The target is free methionine-R-sulfoxide reductase.

Target sequence: MHEPERQAVLEQARLQLSERLARSDGGPELLEDICRILERTVPWYDWVGIYLVEGDELVLAAWQGPAATEHVRIPIGQGICGAAAREGQTIIVPDVREDPRYLQCFLSTRSEIVVPIIRDGRVLGEIDIDSDRLAAFGEDDREFLEWVAEALATRLHQLGAGAP

Starting minibinder sequence: GLDPDAVRLVVVDIDDLVRAARAMRGSEEGRRLRREARERIEALLRVVDAVDGPDPAADYARRKAERMLRQLAR

Modelled complex:
Amino acid sequence: MHEPERQAVLEQARLQLSERLARSDGGPELLEDICRILERTVPWYDWVGIYLVEGDELVLAAWQGPAATEHVRIPIGQGICGAAAREGQTIIVPDVREDPRYLQCFLSTRSEIVVPIIRDGRVLGEIDIDSDRLAAFGEDDREFLEWVAEALATRLHQLGAGAP
Amino acid sequence: GLDPDAVRLVVVDIDDLVRAARAMRGSEEGRRLRREARERIEALLRVVDAVDGPDPAADYARRKAERMLRQLAR
């Protein structure tokens, strides 16, 4: 896809997410809506999930895509998701078939991005996106999704500190 | 309901056709690819339309199919 077309797509996603994030609610519906908006607005986001840290595991809290994943609970340090949580850094995998960390969920998946949700140096969770396109994710996706993660970090911190 | 692995593979194949057709816009080969892509999208939608009740694979297929039709309409 030509770079200006990618930029227009991500800007539209940002606008819809900004509108949703402006509401005051922060419960499970927020995470589901974020997954839905991302999957529906960005054509190369084929499966979108949000995991939250519970103890030493990442636990799937919301998702959107063609099927549920079998990886509902992932030990921190295991798989691409577990590595991103351990390192506290975004991981872009251009080809999952060449990455030994990849925990296969779907036959069609070709690339992945995992973006940790961080507040005050602590990983609260992460955004995990699979694409059926090879090398689907670049710096524009990273910047955009890190912005989403920062917005979620504030709201997840509030939920953890005094959730309704 | 629909097999999500099969749906994703079908969607990938059609998406490749749509992108190729758009890249070759204005040529005989581009017109042929556009007709083939449209036929496959419409066949997929008939399968999706036959599914009763909630089915994430069918919902996904519908979203992808409708987007690809819009891309071809230009």
């Amino acid at each position: 896809m030509h770079e200006p077309e990618r930029q227009a797509v991500l800007e539209q996603a940002r606008l819809q997410l900004s509108e949703r994030l402006a509401r005051s609610d922060g419960g499970p519906e927020l995470l589901e809506d974020i997954c839905r908006i991302l999957e529906r607005t960005v054509p190369w986001y084929d499966w979108v999930g949000i995991y939250l840290v519970e103890g030493d595991e990442l636990v799937l809290a919301a998702w959107q895509g063609p099927a549920a994943t079998e990886h509902v609970r992932i030990p921190i340090g295991q798989g691409i998701c577990g590595a991103a949580a351990r390192e506290g850094q975004t991981i872009i995998v251009p080809d999952v078939r060449e990455d030994p960390r990849y925990l296969q969920c779907f036959l069609s998946t070709r690339s992945e991005i995992v973006v940790p949700i961080i507040r005050d140096g602590r990983v609260l969770g992460e955004i995990d996106i699979d694409s059926d396109r090879l090398a689907a994710f670049g710096e524009d996706d990273r910047e955009f999704l890190e912005w989403v993660a920062e917005a979620l970090a504030t709201r997840l911190h509030q939920l953890g500190a005094g959730a309704p | 309901g629909l097999d999500p692995d099969a749906v994703r593979l079908v969607v990938v194949d059609i998406d490749d056709l749509v992108r190729a057709a758009r890249a070759m816009r204005g040529s005989e080969e581009g017109r042929r690819l556009r007709r083939e892509a449209r036929e496959r999208i419409e066949a997929l939608l008939r399968v999706v339309d036959a599914v009763d009740g909630p089915d994430p694979a069918a919902d996904y297929a519908r979203r992808k199919a409708e987007r690809m039709l819009r891309q071809l309409a230009r």

All structures and binding outcomes here were predicted by a model, and none was measured.

## Step 1: Position 22

Changing R to Y at position 22, in the binder's first helix, left the design about level by the score. The arginine had only grazed target E5, whereas the tyrosine rested against target M1. Trading one peripheral contact for another apparently mattered little, and the starting design remained the baseline.

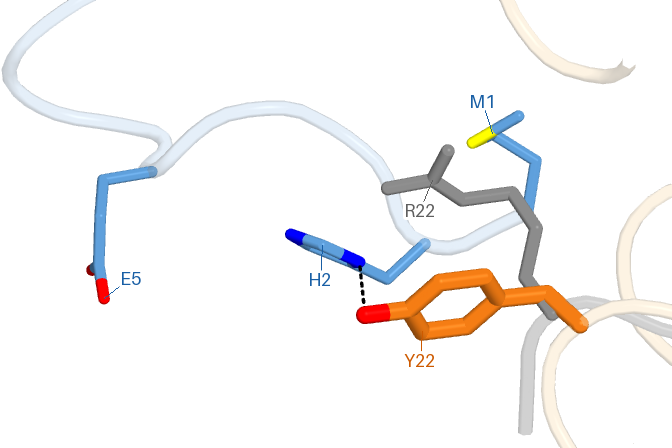
R to Y at position 22 near target M1, H2 and E5, with the old side chain gray, the new one orange and target residues blue. In every panel, a dashed line is a polar contact in that particular model; a bond that most other predictions lack is treated as absent in the text.

## Step 2: Positions 57 and 63

Two substitutions in helix 3, A to G at position 57 and R to K at position 63, were together far inferior by the score. Binder A57 had made a backbone-to-backbone hydrogen bond with target P66, and binder R63 a salt bridge with target E39. The variant could not be placed reliably. Glycine's flexibility or lysine's shorter reach could have been responsible, and neither was kept.

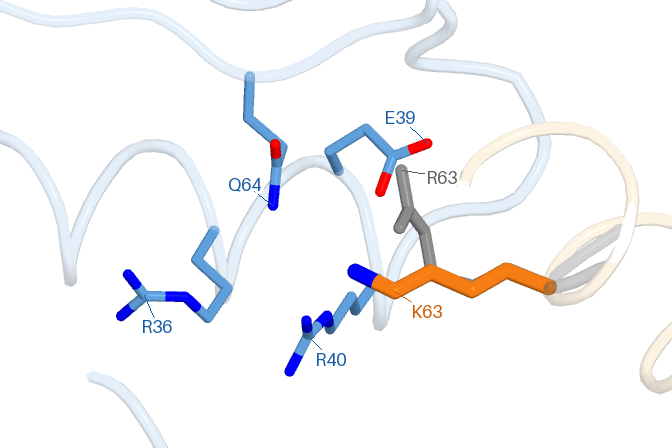
R to K at position 63, overlaid on the earlier pose, with target R36, E39, R40 and Q64.

## Step 3: Position 57

On its own, A to S at position 57 was inferior by the score and was dropped. Serine preserved the backbone hydrogen bond with target P66 and added another to that residue's backbone, while binder D5 gained one to target L107. These contacts do not explain the loss, though burying a hydroxyl may have cost more than it returned.

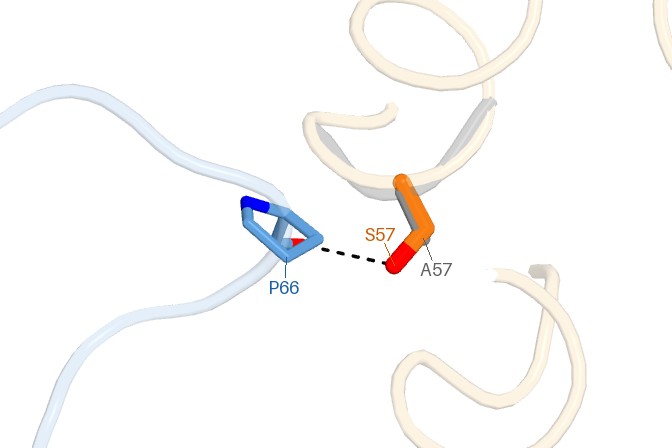
A to S at position 57 beside target P66.

## Step 4: Position 12

Substituting V to A at position 12 gave a design superior by the score, which became the baseline. Valine had pressed against target D132, which alanine only brushed, and binder R19 now lay against target R133. A smaller side chain may have let helix 1 settle better beside the charged aspartate. Alanine also favors helices more than valine does.

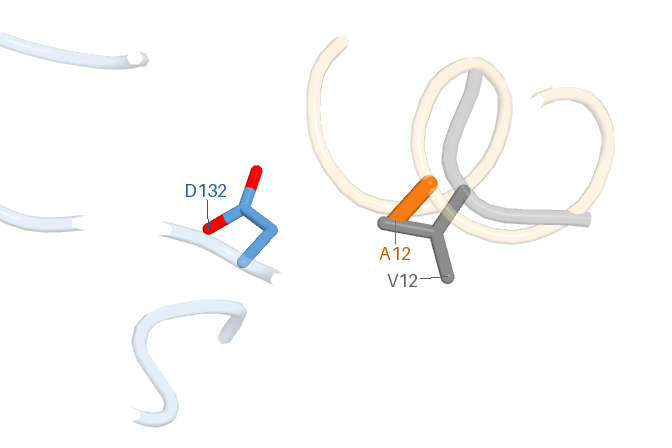
V to A at position 12 beside target D132.

## Step 5: Position 71

With Q to R at position 71, the design was inferior by the score, so glutamine stayed. Near the end of helix 3, it had made only glancing contact with target M1 and P43, while arginine formed a salt bridge with target E5. Exposed ion pairs often contribute little because water competes for them, but the reason for an actual decline was unclear.

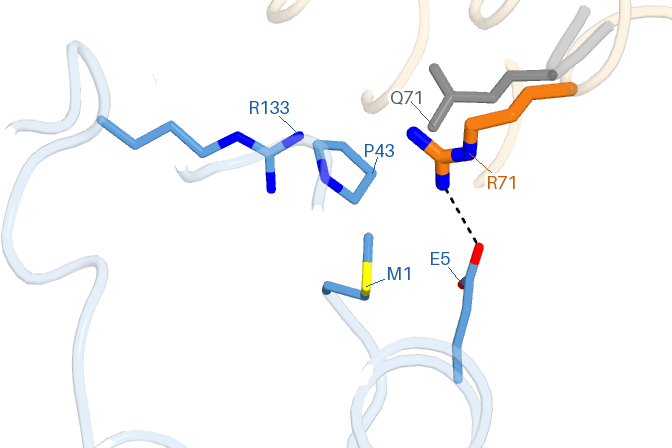
Q to R at position 71 with target M1, E5, P43 and R133.

## Step 6: Position 24

The substitution M to R at position 24 was roughly neutral by the score and was not carried forward. Neither side chain at this helix 1 position had a persistent contact with the target, which probably explains why adding a charge made so little difference.

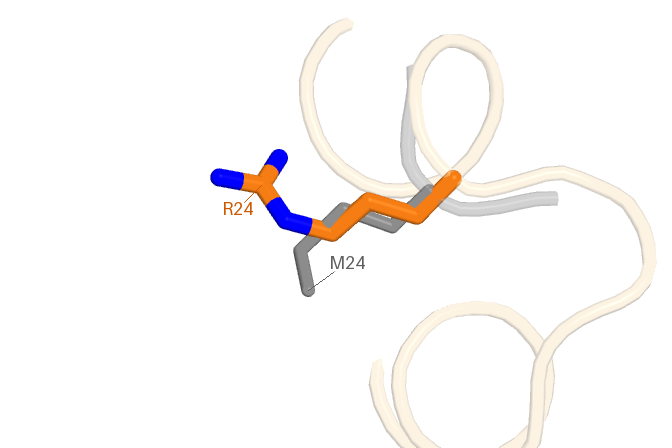
M to R at position 24, with no target residue near enough to draw.

## Step 7: Positions 56 and 67

Combining P to Q at position 56 with R to M at position 67 proved superior by the score, and both entered the baseline. In helix 3, proline had skimmed target W63, G65 and P66. Glutamine packed against W63 and P66 and hydrogen-bonded to the G65 backbone. Methionine kept the arginine's contact with target P43, a suitably nonpolar partner, but gave up its hydrogen bond to the backbone of target R40. Either substitution, or both, could have supplied the gain.

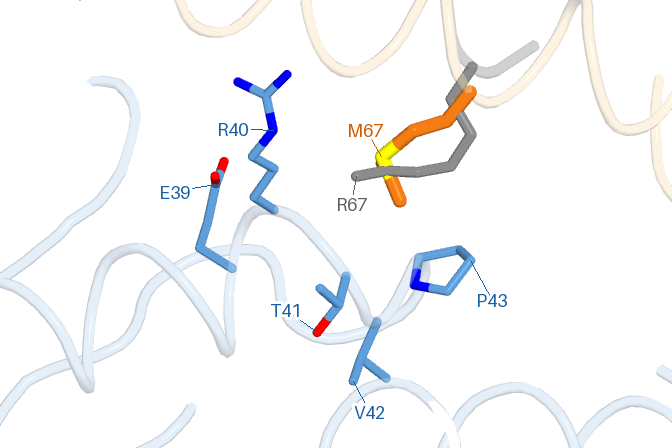
R to M at position 67 beside target residues E39 through P43.

## Step 8: Positions 64 and 71

The pair K to W at position 64 and Q to F at position 71 was far inferior by the score and was discarded. Binder K64 had formed a salt bridge with target D46 and hydrogen bonds to the target backbone at P43 and Y45, while binder Q71 hardly reached P43. No dependable pose emerged. Losing the lysine's polar network seems the likelier cause, although this step did not isolate it.

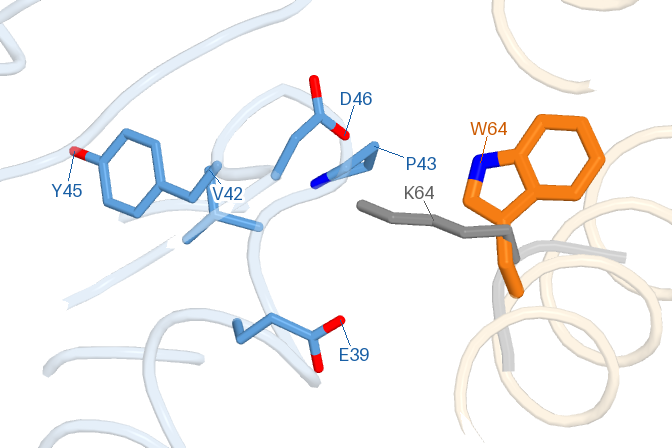
K to W at position 64, overlaid on the earlier pose, with target P43, Y45 and D46.

## Step 9: Position 8

By the score, R to K at position 8 was superior, and it joined the baseline. Lysine retained the salt bridge from helix 1 to target D132 and the packing against target P66 and F106. Arginine's hydrogen bonds to target S108 and T109 gave way to packing against S108.

Elsewhere, binder D5 gained a hydrogen bond to the backbone of target L107, binder M67 reached target R40, and binder Q56 lost its packing against P66. The slimmer cation may have fitted better between the target's loops.

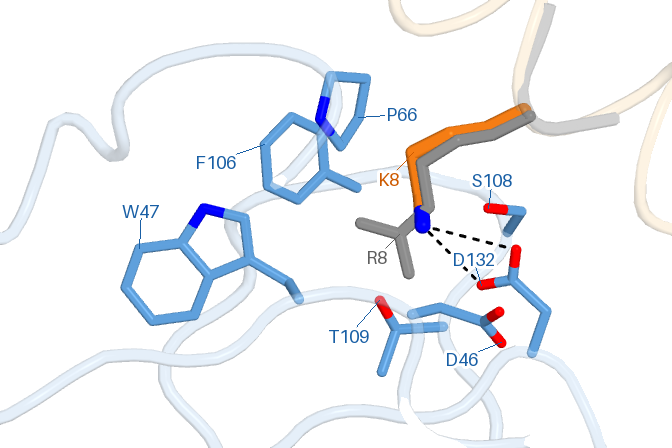
R to K at position 8 among target P66, F106, S108, T109 and D132.

## Step 10: Positions 60 and 67

Together, Y to W at position 60 and M to Q at position 67 were comparable to the baseline by the score, and neither was adopted. Tryptophan kept tyrosine's packing against target G65 and P66, added packing against D46, and hydrogen-bonded to target E39 and the D46 backbone. Glutamine exchanged methionine's packing against target R40, V42 and P43 for a hydrogen bond to the R40 backbone. Binder Q56 also regained contacts with G65 and P66. Gains and losses may have cancelled.

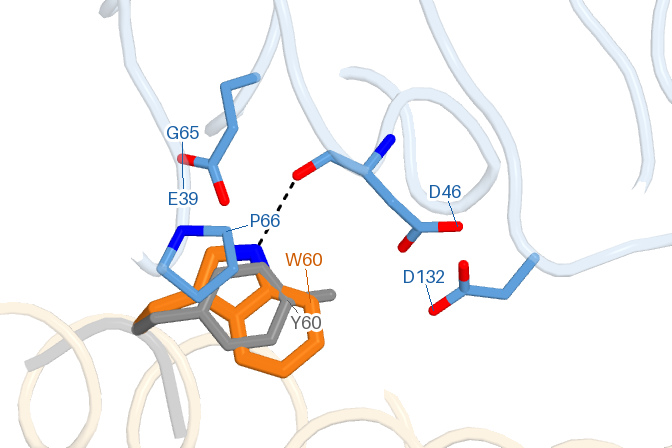
Y to W at position 60 with target E39, D46, G65 and P66.

## Step 11: Position 5

Going from D to E at position 5 of the binder made no appreciable difference by the score, so aspartate remained. Both acids hydrogen-bonded to the backbone of target L107. The longer one packed against target F106 instead of L107, and binder M67 lost its packing against target R40. This loop seemed to accommodate either length.

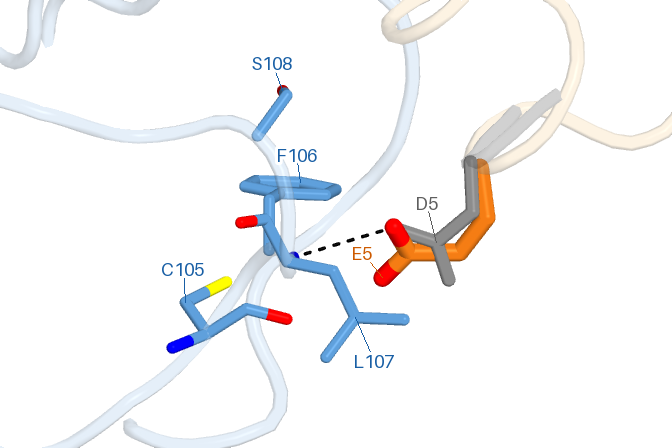
D to E at position 5 beside target residues C105 through S108.

## Step 12: Position 60

The substitution Y to F at position 60 was far inferior by the score and was not kept. The ring still lay against target G65 and P66 and now also D46, but binder M67 lost its packing against target R40 and V42.

Tyrosine had hydrogen-bonded to D46 in the starting design, and the tryptophan in step 10 also made hydrogen bonds, so this acidic patch may prefer a ring with a donor. That inference is tentative, since the baseline tyrosine showed no such bond.

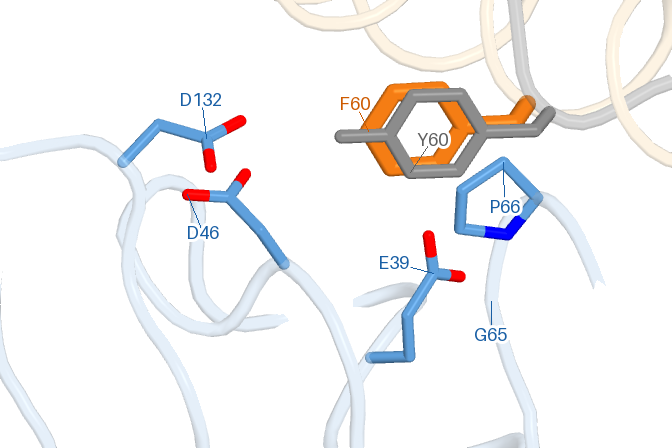
Y to F at position 60 with target E39, D46, G65 and P66.

## Step 13: Position 56

Trimming Q to A at position 56 produced a near tie by the score, leaving the baseline unchanged. Glutamine had rested on target W63, while alanine only grazed W63, G65 and P66. Binder M67 again lost its packing against target R40 and V42, which suggests that this loss alone did not explain step 12.

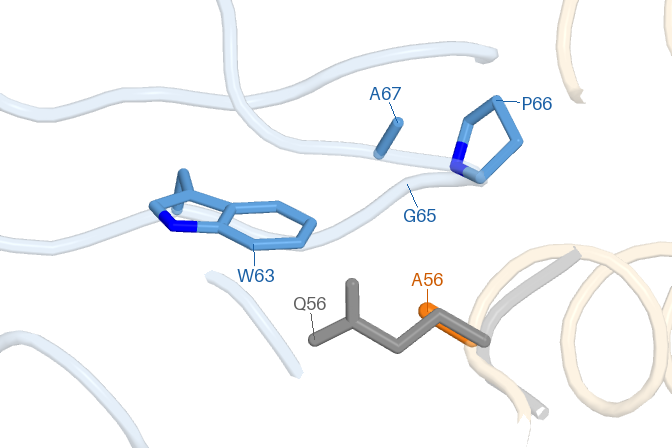
Q to A at position 56 near target W63, G65, P66 and A67.

## Step 14: Position 57

A design carrying A to Y at position 57 was far inferior by the score and was set aside. Alanine's backbone hydrogen bond had held it close to target P66, and the tyrosine variant had no reliable placement. Taken with the serine result, this suggests a tight spot with little room beyond a methyl group.

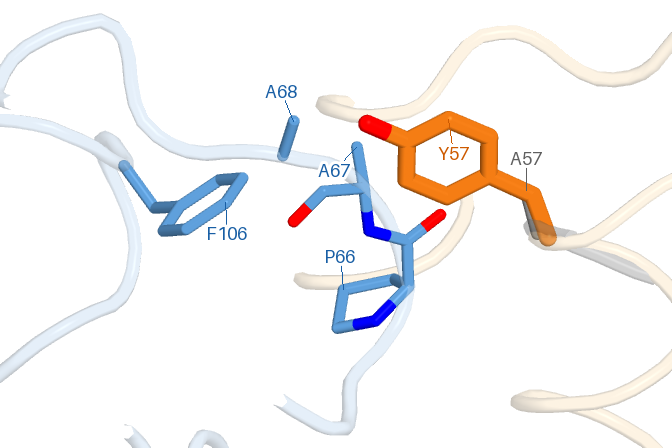
A to Y at position 57, overlaid on the earlier pose, with target P66, A67, A68 and F106.

## Step 15: Positions 4 and 64

Changing P to Q at position 4 along with K to L at position 64 was far inferior by the score, and the baseline stood. Binder P4 had nestled against target P66 and A67. Leucine could supply neither the lysine's charge for target D46 nor its side-chain hydrogen bonds. The model found no convincing complex, and the proline's share in the loss remained unknown.

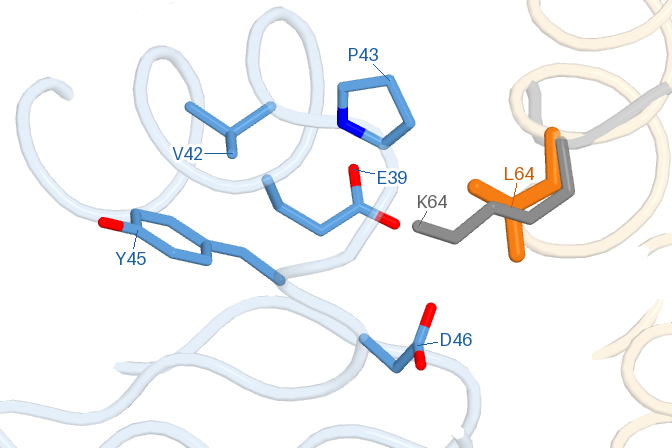
K to L at position 64, overlaid on the earlier pose, with target P43, Y45 and D46.

## Step 16: Position 56

The result of Q to L at position 56 was about even by the score, so glutamine was retained. Leucine leaned on target W63 as glutamine had, while binder M67 lost its packing against target V42. With alanine also tolerated, the gain in step 7 probably did not depend on glutamine specifically.

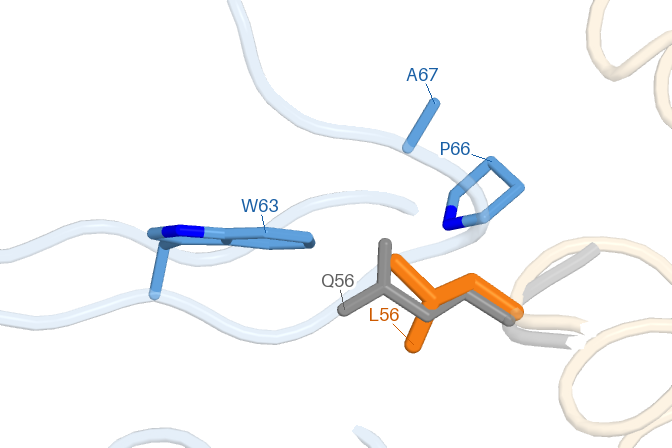
Q to L at position 56 near target W63, P66 and A67.

## Step 17: Position 64

Made alone, K to Q at position 64 was far inferior by the score and was rejected. Lysine had tied target D46 and the backbone of P43 and Y45 to helix 3, and without it the pose became uncertain. Glutamine can donate hydrogen bonds but is shorter and neutral, so charge, reach or both probably mattered. Losing this lysine could also have been enough to account for steps 8 and 15.

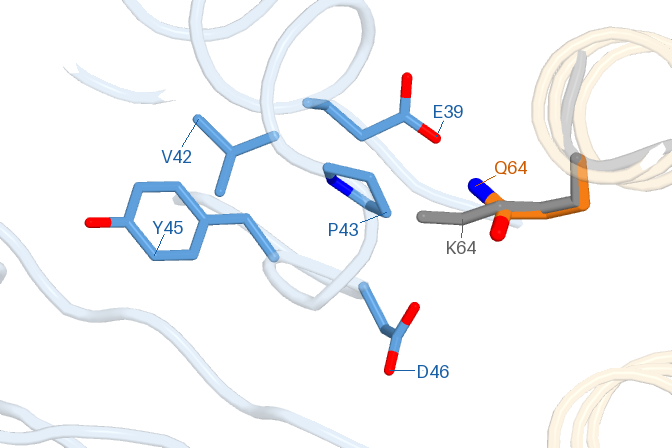
K to Q at position 64, overlaid on the earlier pose, with target P43, Y45 and D46.

## Step 18: Positions 19 and 63

Pairing R to L at position 19 with R to Y at position 63 was far inferior by the score, so both arginines stayed. Each had packed near a like charge, binder R19 at target R133 and binder R63 at target R40. However, R63 also had a salt bridge to target E39 and a hydrogen bond to target Q64. The variant yielded no trustworthy pose, and the lost contacts may have outweighed any relief from repulsion.

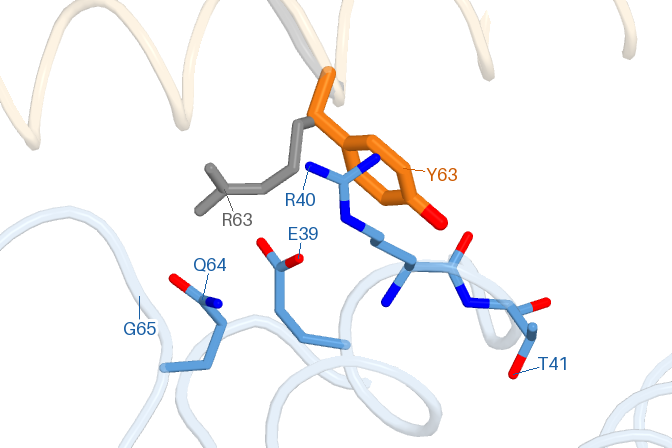
R to Y at position 63, overlaid on the earlier pose, with target E39, R40 and Q64.

## Step 19: Positions 5 and 8

With D to F at position 5 and K to H at position 8, the design was far inferior by the score and was not retained. Binder D5 had hydrogen-bonded to the backbone of target L107, and binder K8 had paired with target D132. No clear binding arrangement was predicted. A nonpolar ring and a short, mostly neutral histidine were probably poor replacements, but their effects were not separated.

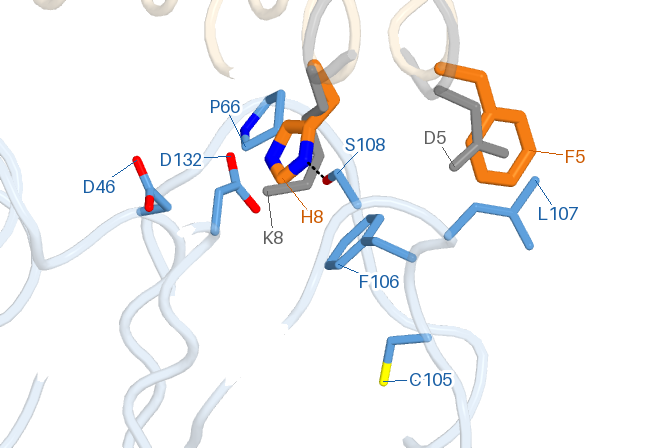
D to F at position 5 and K to H at position 8, with target P66, F106, L107, S108 and D132.

## What the predictions favor

The best design came from step 9 and was far superior to the start by the score, with a confidently predicted interface. It carried R to K at position 8, V to A at position 12, P to Q at position 56 and R to M at position 67.

Final sequence: GLDPDAVKLVVADIDDLVRAARAMRGSEEGRRLRREARERIEALLRVVDAVDGPDQAADYARRKAEMMLRQLAR

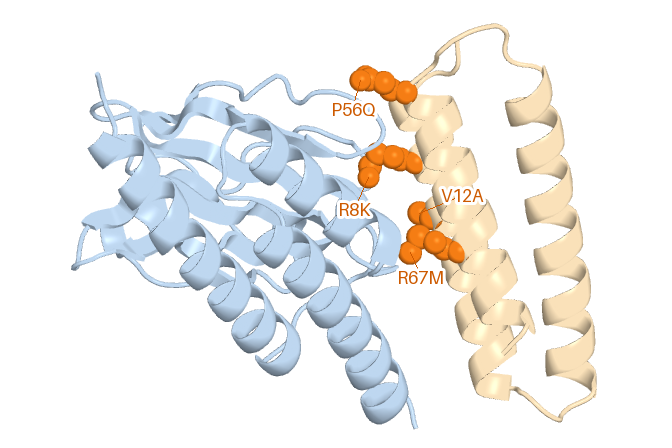
The final complex, with the target pale blue, the binder pale orange and side chains that differ from the start as orange spheres.

On binder helix 3, the predictions favor lysine at position 64 for target D46 and the neighboring backbone, alanine at 57 against target P66, and an aromatic ring able to donate a hydrogen bond at 60. Arginine at 63 facing target E39 and methionine at 67 on target P43 belong to the favored arrangement, though neither was tested alone. Position 56 accepts glutamine, alanine or leucine.

On helix 1, they favor lysine over arginine at position 8 and alanine over valine at 12, both beside target D132. Either acid serves at position 5. Binder P4, L9 and D15 add modelled contacts with target P66, S108 and R133 respectively, but their individual importance is unknown.

The predictions argue against replacing binder K64, enlarging A57 or removing the hydroxyl of Y60. They also caution against judging a substitution by added contacts, since both the extra hydrogen bond at position 57 and the new salt bridge at 71 came with designs inferior by the score.